Biochemist: The target is a SnoaL-like protein from Nocardia, and the binder is a nanobody.

Target sequence: MTTSTRTNAELAQAWLDALDNVDNFAPLCAPGAQVWHSNDNIWISFEKAIENVHTVGGLPTMTNRRFTVTDDGFLVQFSGELNGQKIHNTIIVRTENGFATHAEEYIGLELDPAVLGTVSNA

Starting nanobody, numbered sequentially along the chain: QVKLEESGGGLVQAGGSLRLSCAASGRTFSIFGNGWFRQTPGKERELVAAINTENGITHYADSVKGRFTISRDNAKSTVYLQMNSLKPEDTAVYYCAAFLIFSWNMYWGPGTQVTVSS

Predicted structure:
Amino acid sequence: MTTSTRTNAELAQAWLDALDNVDNFAPLCAPGAQVWHSNDNIWISFEKAIENVHTVGGLPTMTNRRFTVTDDGFLVQFSGELNGQKIHNTIIVRTENGFATHAEEYIGLELDPAVLGTVSNA
Amino acid sequence: QVKLEESGGGLVQAGGSLRLSCAASGRTFSIFGNGWFRQTPGKERELVAAINTENGITHYADSVKGRFTISRDNAKSTVYLQMNSLKPEDTAVYYCAAFLIFSWNMYWGPGTQVTVSS
């Protein structure tokens, strides 16, 4: 069950585990918690985000998962692949009283070396 | 970003069929799922059918099971809704949706009217 006394390290590990089952995000989040993604610069509630993931049956498998505790919460890092595009992501999470309140996800795209052009000093 | 364009809506007699299409363009590799939703005036949008782009698993609203089929042509980034045995209660605006993994959010097409006359 939920605990309001969880450490940020416990929350961070639970966050990583929830990538395999997004229902497990709900008990980690304060009511009205918001998530932001670098790709569109939009905040959306976690409740709505989870609902959207359920509509499509879940998230792709993520690998290379690790976390770092911060003064205001934690961050998590992981990798994945969707439709041939490899990604490397960081989510920075603020916490209060054992619950996540805000998350910022920065999405890194791995370029295929075969499509990298000559570096130009122009 | 992703842009969605729907087609195939219109007027059809009860018992008839329609096929809706939704073509996606732009950063389509970010699409992790597609859906068709519908809305009648005064009501919230309701899910009709959804498909996961990675594993192809589908889900249908009970009211359309056995009559509607969602499918996706990955090469064209196009999703379809085959609607058979249409009933007057299927009359609605049908919206194509794309779930973008990088935002955990739905992007919507403008909608297409389906009208089923008795």

What is the site like?

Structural biologist: It combines a helix carrying target Val53, Thr55 and Val56, hydrophobic strand residues such as Leu82, Ile87 and Ile107, and polar loop residues Asn39, Asp40 and Asn83. All structures and binding effects here come from computation rather than measurement.

Biochemist: The first trial is Asn52Arg + Ser103Pro + Tyr107Leu. The original residues hydrogen-bond to the target's Val56 backbone, His37 and Asp40, respectively. Is it positive, negative or null for affinity?

Structural biologist: Negative, by prediction, so the starting design stays. No reliable pose emerges. Disturbing three polar contacts together may be the cause, but no single swap can be blamed.

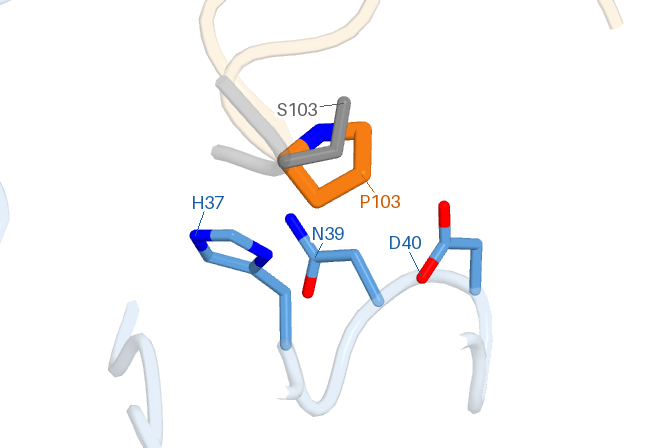
Ser103Pro beside target His37, Asn39 and Asp40, with the old side chain gray, the new one orange and target residues blue. Each close-up shows one of several predicted models, with close polar atoms joined by dashes; only those that persist from model to model count as bonds in the text.

Biochemist: In Phe32Tyr + His59Asn, the CDR1 phenylalanine lies against target Val56, Gly58, Leu59, Pro60 and Leu82, while the histidine has no consistent partner. Does this compromise binding?

Structural biologist: No, it's a predicted improvement and becomes the running best. Tyr32 keeps target Leu59, Pro60 and Leu82, and Asn59 grazes target His54 and Thr55. A ring with a hydroxyl may suit that loop's exposed backbone, though either swap could be responsible.

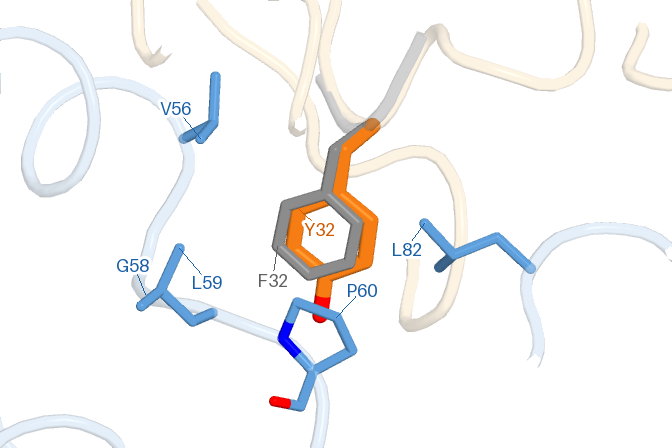
Phe32Tyr with target Val56, Leu59, Pro60 and Leu82.

Biochemist: Ala50Tyr + Asn52Thr changes CDR2, where the alanine touches target Thr55 and the asparagine bonds to the target's Val56 backbone. Which binds more tightly, variant or running best?

Structural biologist: The running best is predicted to. Tyr50 reaches target Val56, but Thr52 only brushes it. Threonine is probably too short to preserve the hydrogen bond, and new contacts elsewhere apparently don't compensate.

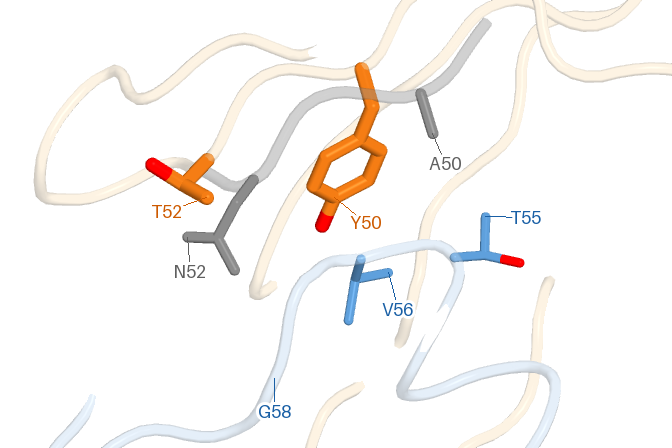
Ala50Tyr + Asn52Thr with target Thr55, Val56 and Gly58.

Biochemist: Tyr32Val + Phe102Leu replaces two rings, the first on target Leu59, Pro60 and Leu82, the second, in CDR3, on target Asn39, Leu82, Ile87 and Ile107. How does it rank against the running best?

Structural biologist: The running best binds more strongly in the model. Val32 hardly reaches the target, while Leu102 keeps the hydrophobic partners but loses target Asn39. Uncovering the loop around target Pro60 seems the likelier cost.

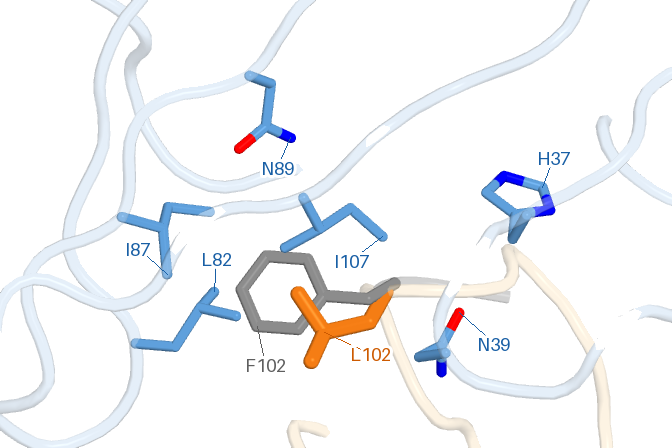
Phe102Leu with target Asn39, Leu82, Ile87 and Ile107.

Biochemist: Take Phe99His + Ser103His + Met106Ser, all in CDR3. Phe99 contacts target Asn52, Val53 and Val56, Ser103's backbone bonds to target His37, and Met106 meets target Asn52 and Thr55. Is this likely to harm binding?

Structural biologist: Yes, the predicted harm is large, and the variant cannot be placed with confidence. I infer that polar replacements at 99 and 106 strip hydrophobic cover from the target helix.

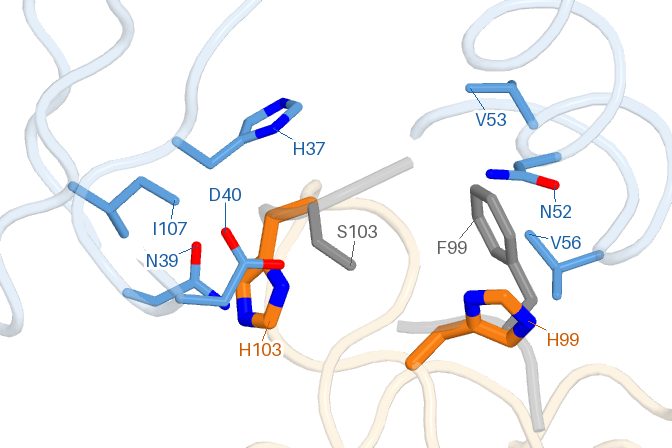
Ser103His and Phe99His with target His37, Asn39, Asn52, Val53 and Val56.

Biochemist: For Phe29Leu + Ile31Arg, Phe29 rests on target Gln85 and Leu109 and bonds through its backbone to target Asn83, which Ile31 just brushes. What is the impact on binding strength?

Structural biologist: Predicted strength falls sharply, so neither swap is kept. Without a dependable pose, contacts can't distinguish the loss of the ring from the added charge.

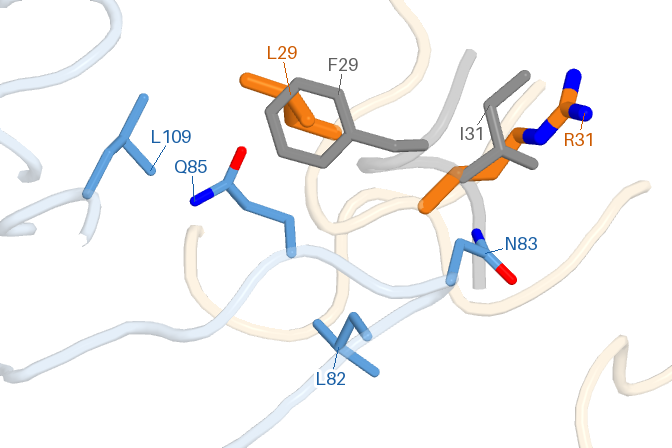
Phe29Leu + Ile31Arg, overlaid on the earlier design's pose, with target Leu82, Asn83, Gln85 and Leu109.

Biochemist: Thr28Tyr + Phe29Leu replaces that same phenylalanine and a threonine that lightly touches target Asn83. Positive, negative or null for affinity?

Structural biologist: Negative, the prediction says. Tyr28 only skims target Leu109, and Leu29 holds no lasting contact. Losing the backbone bond to target Asn83 plausibly loosens this part of CDR1.

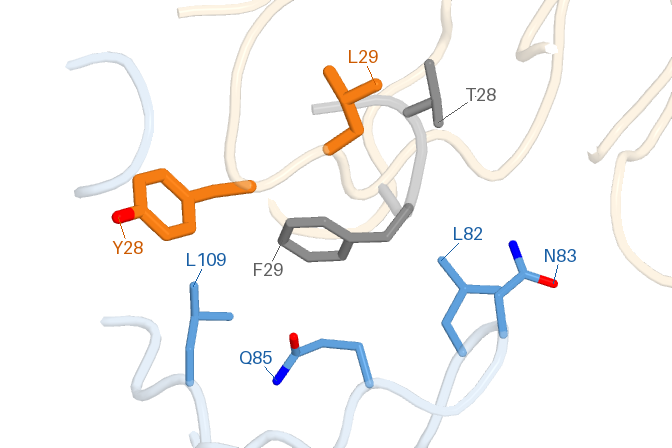
Thr28Tyr + Phe29Leu with target Asn83, Gln85 and Leu109.

Biochemist: Phe29Ser + Met106Phe replaces the ring on target Gln85 and Leu109, and the methionine on target Asn52 and Thr55. Does it compromise binding relative to the running best?

Structural biologist: No, computed binding improves, and both swaps carry forward. Ser29 gives up the packing but keeps the backbone bond to target Asn83. Phe106 adds target Val56 to methionine's contacts, and binder Ser103 and Asn105 gain hydrogen bonds to target Asn39 and Asn52, respectively. A broad ring may cover the helix better, though neither swap is tried alone.

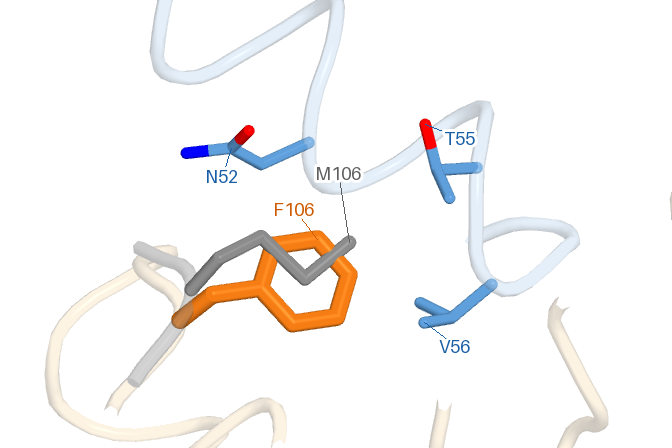
Met106Phe with target Asn52, Thr55 and Val56.

Biochemist: In Phe102Tyr + Trp104Arg, the phenylalanine touches target Asn39, Ile87, Ile107 and Leu109, and the tryptophan sits among target Phe25, His37, Ala49, Val53 and Leu59. Which binds more tightly, variant or running best?

Structural biologist: The running best, as modelled. Arg104 forms a salt bridge with target Glu105 but loses Phe25, Val53 and Leu59, while Tyr102 loses target Ile87 and Leu109. The charge pair probably can't repay so much hydrophobic packing.

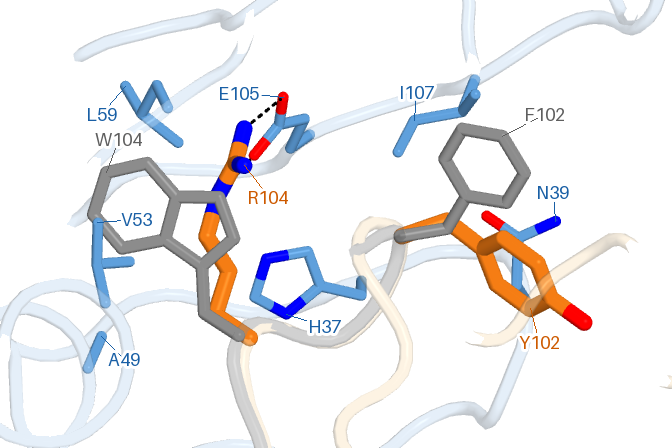
Phe102Tyr + Trp104Arg with target His37, Val53, Leu59, Glu105 and Ile107.

Biochemist: Now Ser30Ile + Phe99Ile + Ser103Glu. Ser30 grazes target Leu82, Phe99 covers target Asn52, Val53 and Val56, and Ser103 hydrogen-bonds to target His37, Asn39 and Asp40. How does it rank against the running best?

Structural biologist: The variant is predicted to be stronger and becomes the running best. Ile30 settles on target Gln85 and Leu109, and Ile99 keeps target Asn52 and Val56. Glu103 lies along target His37, Asn39 and Ile107, bonding to Asn39. The added packing may outweigh its closeness to the target's negative Asp40, but the credit is shared.

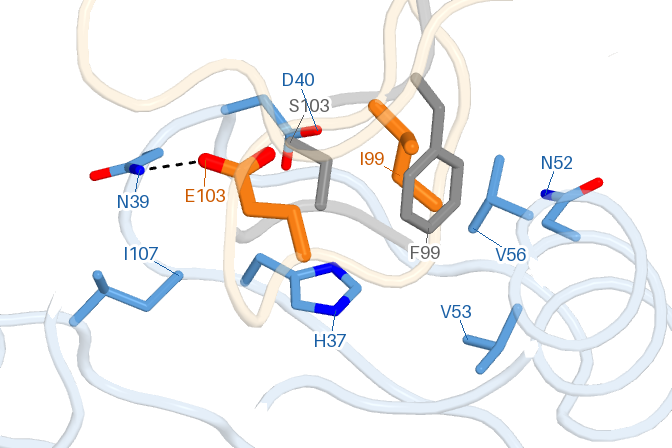
Phe99Ile and Ser103Glu with target His37, Asn39, Asp40, Asn52, Val56 and Ile107.

Biochemist: Leu100Met + Glu103Ser changes a leucine with no regular partner, and that glutamate on target His37, Asn39 and Ile107. Is it likely to be harmful?

Structural biologist: Yes, it's predicted to be. Met100 just reaches target Asn39. Ser103 touches target His37 and bonds to Asp40 but loses Asn39 and Ile107, suggesting that glutamate's reach is worth its charge penalty.

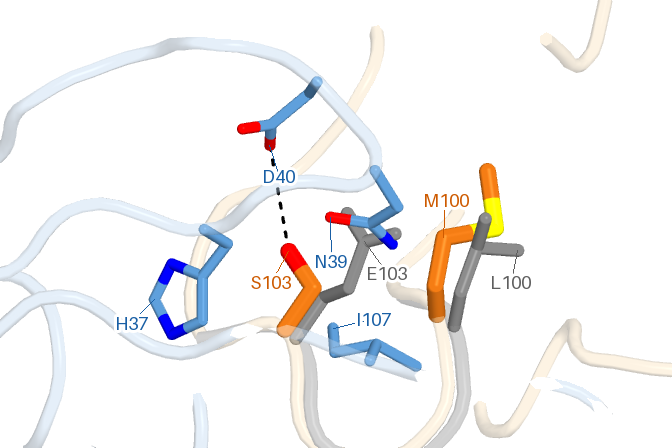
Leu100Met + Glu103Ser with target His37, Asn39, Asp40 and Ile107.

Biochemist: Ile99Leu + Glu103Ser pairs the same reversion with a swap of the isoleucine on target Asn52 and Val56. What happens to binding strength?

Structural biologist: Computed strength drops greatly. Leu99 keeps the same partners and Ser103 bonds to target His37 and Asp40, but the backbone bonds from binder Ser29 to target Asn83 and binder Trp104 to target His37 disappear. Leucine's different branching may unsettle the fit, though its own contacts don't explain the drop.

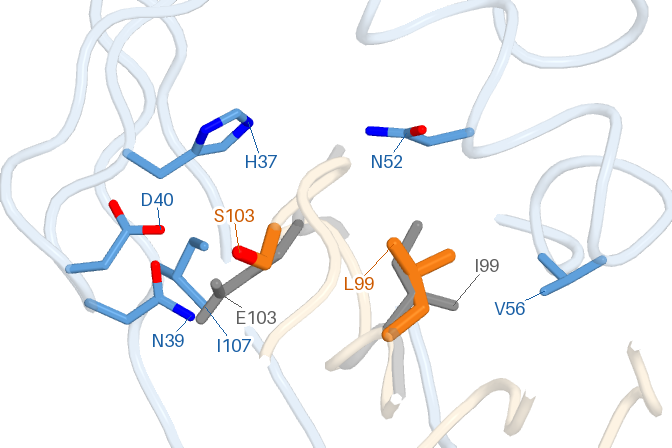
Ile99Leu + Glu103Ser with target His37, Asp40, Asn52 and Val56.

Biochemist: Ile57Ser + Leu100Met changes two residues lacking stable target contacts. Positive, negative or null for affinity?

Structural biologist: Null, by prediction, so the running best stays. Ser57 skims target Val56 and Gly57, and Met100 finds no steady partner. Both seem peripheral, which points to Glu103Ser as the costly half of Leu100Met + Glu103Ser.

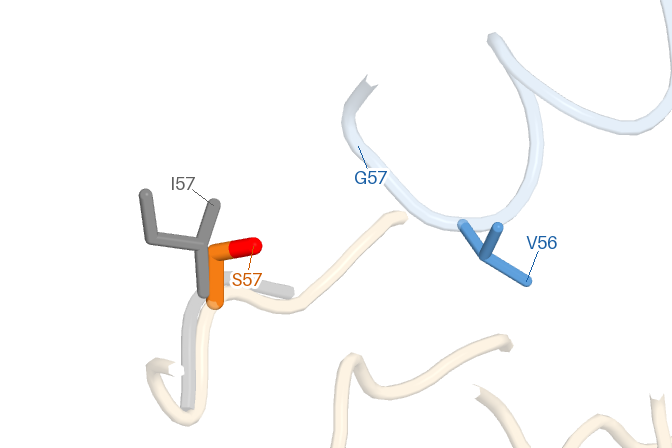
Ile57Ser with target Val56 and Gly57.

Biochemist: Consider Tyr32Thr + Trp104Tyr + Phe106Ser. Tyr32 now covers target Val56 and Gly58 through Pro60, bonding to that loop's backbone. Trp104 fills the pocket by target Phe25 and Phe46, and Phe106 lies on the helix. Does this compromise binding?

Structural biologist: Yes, severely in the model, and the pose shifts. Thr32 retains only target Val56, Ser106 loses contact, and Tyr104 moves to target Asp40, Ile42, Ile44 and Lys48. Together, the original rings probably hold the nanobody in position.

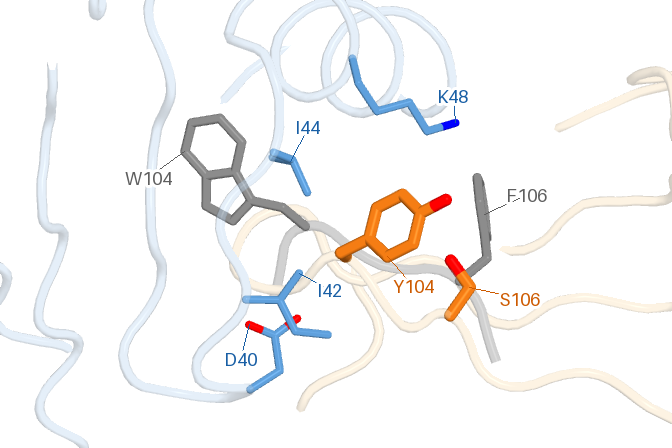
Trp104Tyr and Phe106Ser, with the old binder overlaid on the variant's pose, beside target Asp40, Ile42, Ile44 and Lys48.

Biochemist: In Ser29Tyr + Ile99Trp, the serine's backbone bonds to target Asn83, and the isoleucine touches target Asn52 and Val56. Which binds more tightly, variant or running best?

Structural biologist: The running best, by a wide predicted margin. Tyr29 trades its bond for contact with target Gln85, and Trp99 meets target Val53, Val56 and Leu59. Binder Asn59 also loses a bond to the target's Thr55 backbone. The extra bulk may push these hydrogen bonds out of register.

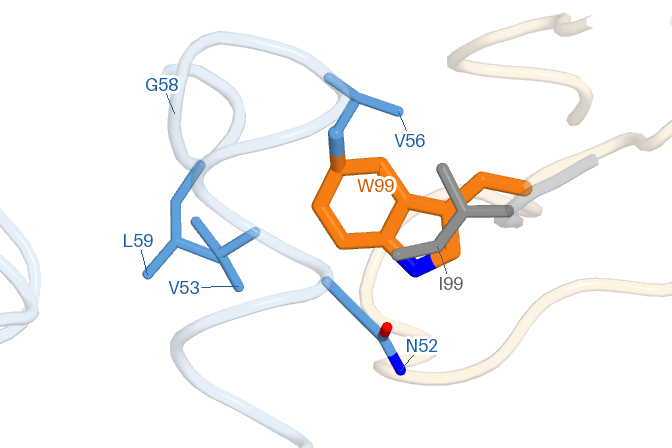
Ile99Trp with target Asn52, Val53, Val56 and Leu59.

Biochemist: Ser29His + Gly33Val + Glu103Phe replaces the serine bonded to target Asn83, a glycine grazing target Val56, and the glutamate along target His37, Asn39 and Ile107. How does it rank?

Structural biologist: The running best is expected to bind far more strongly. The variant has no trustworthy pose. All three residues grow, so crowding is possible, but no contacts confirm it.

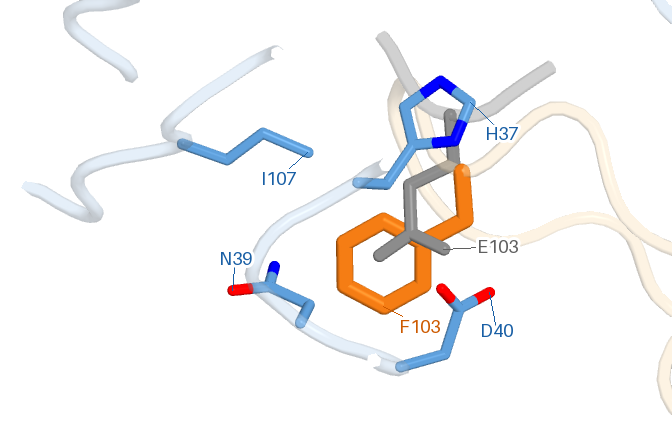
Glu103Phe with target His37, Asn39, Asp40 and Ile107.

Biochemist: For Glu54Asp + Phe106Asp, the CDR2 glutamate leans on target Leu82, and the phenylalanine on target Asn52, Thr55 and Val56. Is harm likely?

Structural biologist: Yes, a large loss is predicted. Asp54 makes a backbone bond to target Asn83 while binder Ser29 loses its own, and Asp106 merely brushes target Lys48 and Asn52. A short, charged side chain probably covers the helix poorly, though the rearrangement around target Asn83 may also cost.

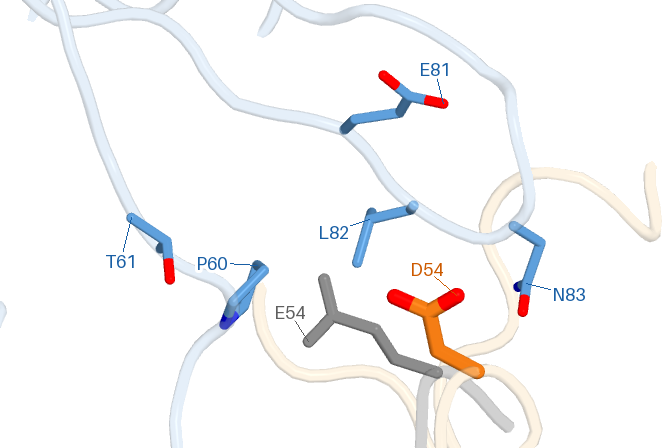
Glu54Asp with target Pro60, Glu81, Leu82 and Asn83.

Biochemist: In Arg27Gln + Asn59Gly + Phe106Leu, the arginine rests on target Leu109, the asparagine bonds to the target's Thr55 backbone, and the ring spans target Asn52, Thr55 and Val56. What is the impact on binding strength?

Structural biologist: Predicted strength decreases. Gln27 scarcely reaches target Leu109, Gly59 loses the bond, and Leu106 keeps only target Asn52. Each smaller residue gives up contact, so all three may contribute.

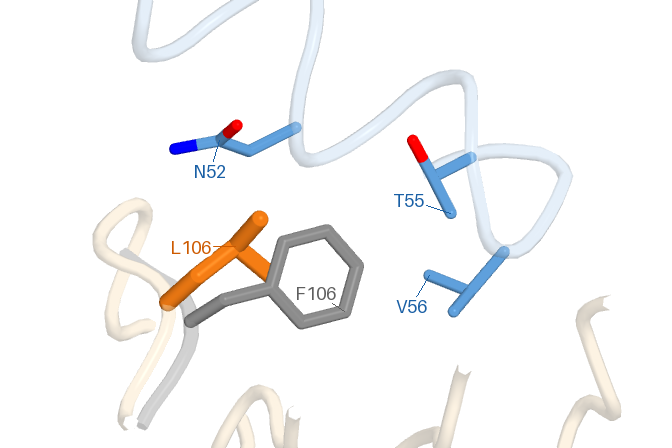
Phe106Leu with target Asn52, Thr55 and Val56.

Biochemist: Which design is best overall?

Structural biologist: The one carrying Phe29Ser + Ser30Ile + Phe32Tyr + His59Asn + Phe99Ile + Ser103Glu + Met106Phe. It is predicted to bind far better than the start, with a confidently modelled interface.

Final sequence: QVKLEESGGGLVQAGGSLRLSCAASGRTSIIYGNGWFRQTPGKERELVAAINTENGITNYADSVKGRFTISRDNAKSTVYLQMNSLKPEDTAVYYCAAILIFEWNFYWGPGTQVTVSS

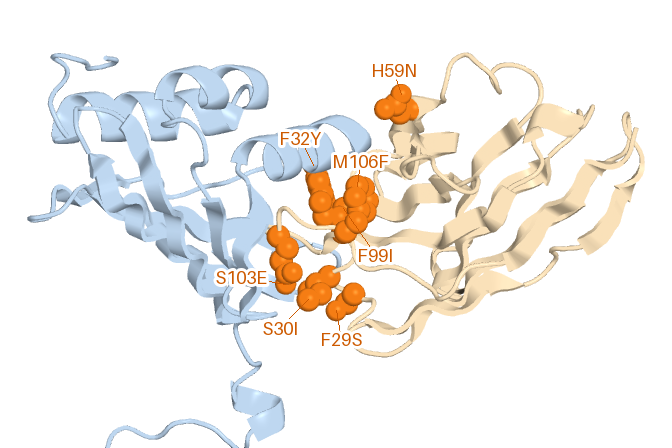
The final complex, with the target pale blue, the binder pale orange and side chains that differ from the start as orange spheres.

Biochemist: So what does this target want from a binder?

Structural biologist: The predictions favor a largely hydrophobic CDR3: Trp104 in the pocket by target Phe25, Phe46 and Val53, Ile101 and Phe102 against target Pro60 and Ile87, and compact Ile99 with aromatic Phe106 on the helix. At binder position 103, they favor glutamate's long, polar reach toward target Asn39.

In CDR1, they favor Tyr32 on the target's Gly58 to Pro60 loop, Ile30 on target Leu109, and a residue 29 that preserves the backbone bond to target Asn83. Binder Asn52 and Asn59 add hydrogen bonds to the helix backbone, and binder Tyr107 bonds to target Asp40.

They disfavor shrinking the rings at binder positions 32, 104 and 106, putting charge at 104 or 106, and placing leucine, histidine or tryptophan at 99. Because the swaps come in groups, each of these single-position preferences remains an inference.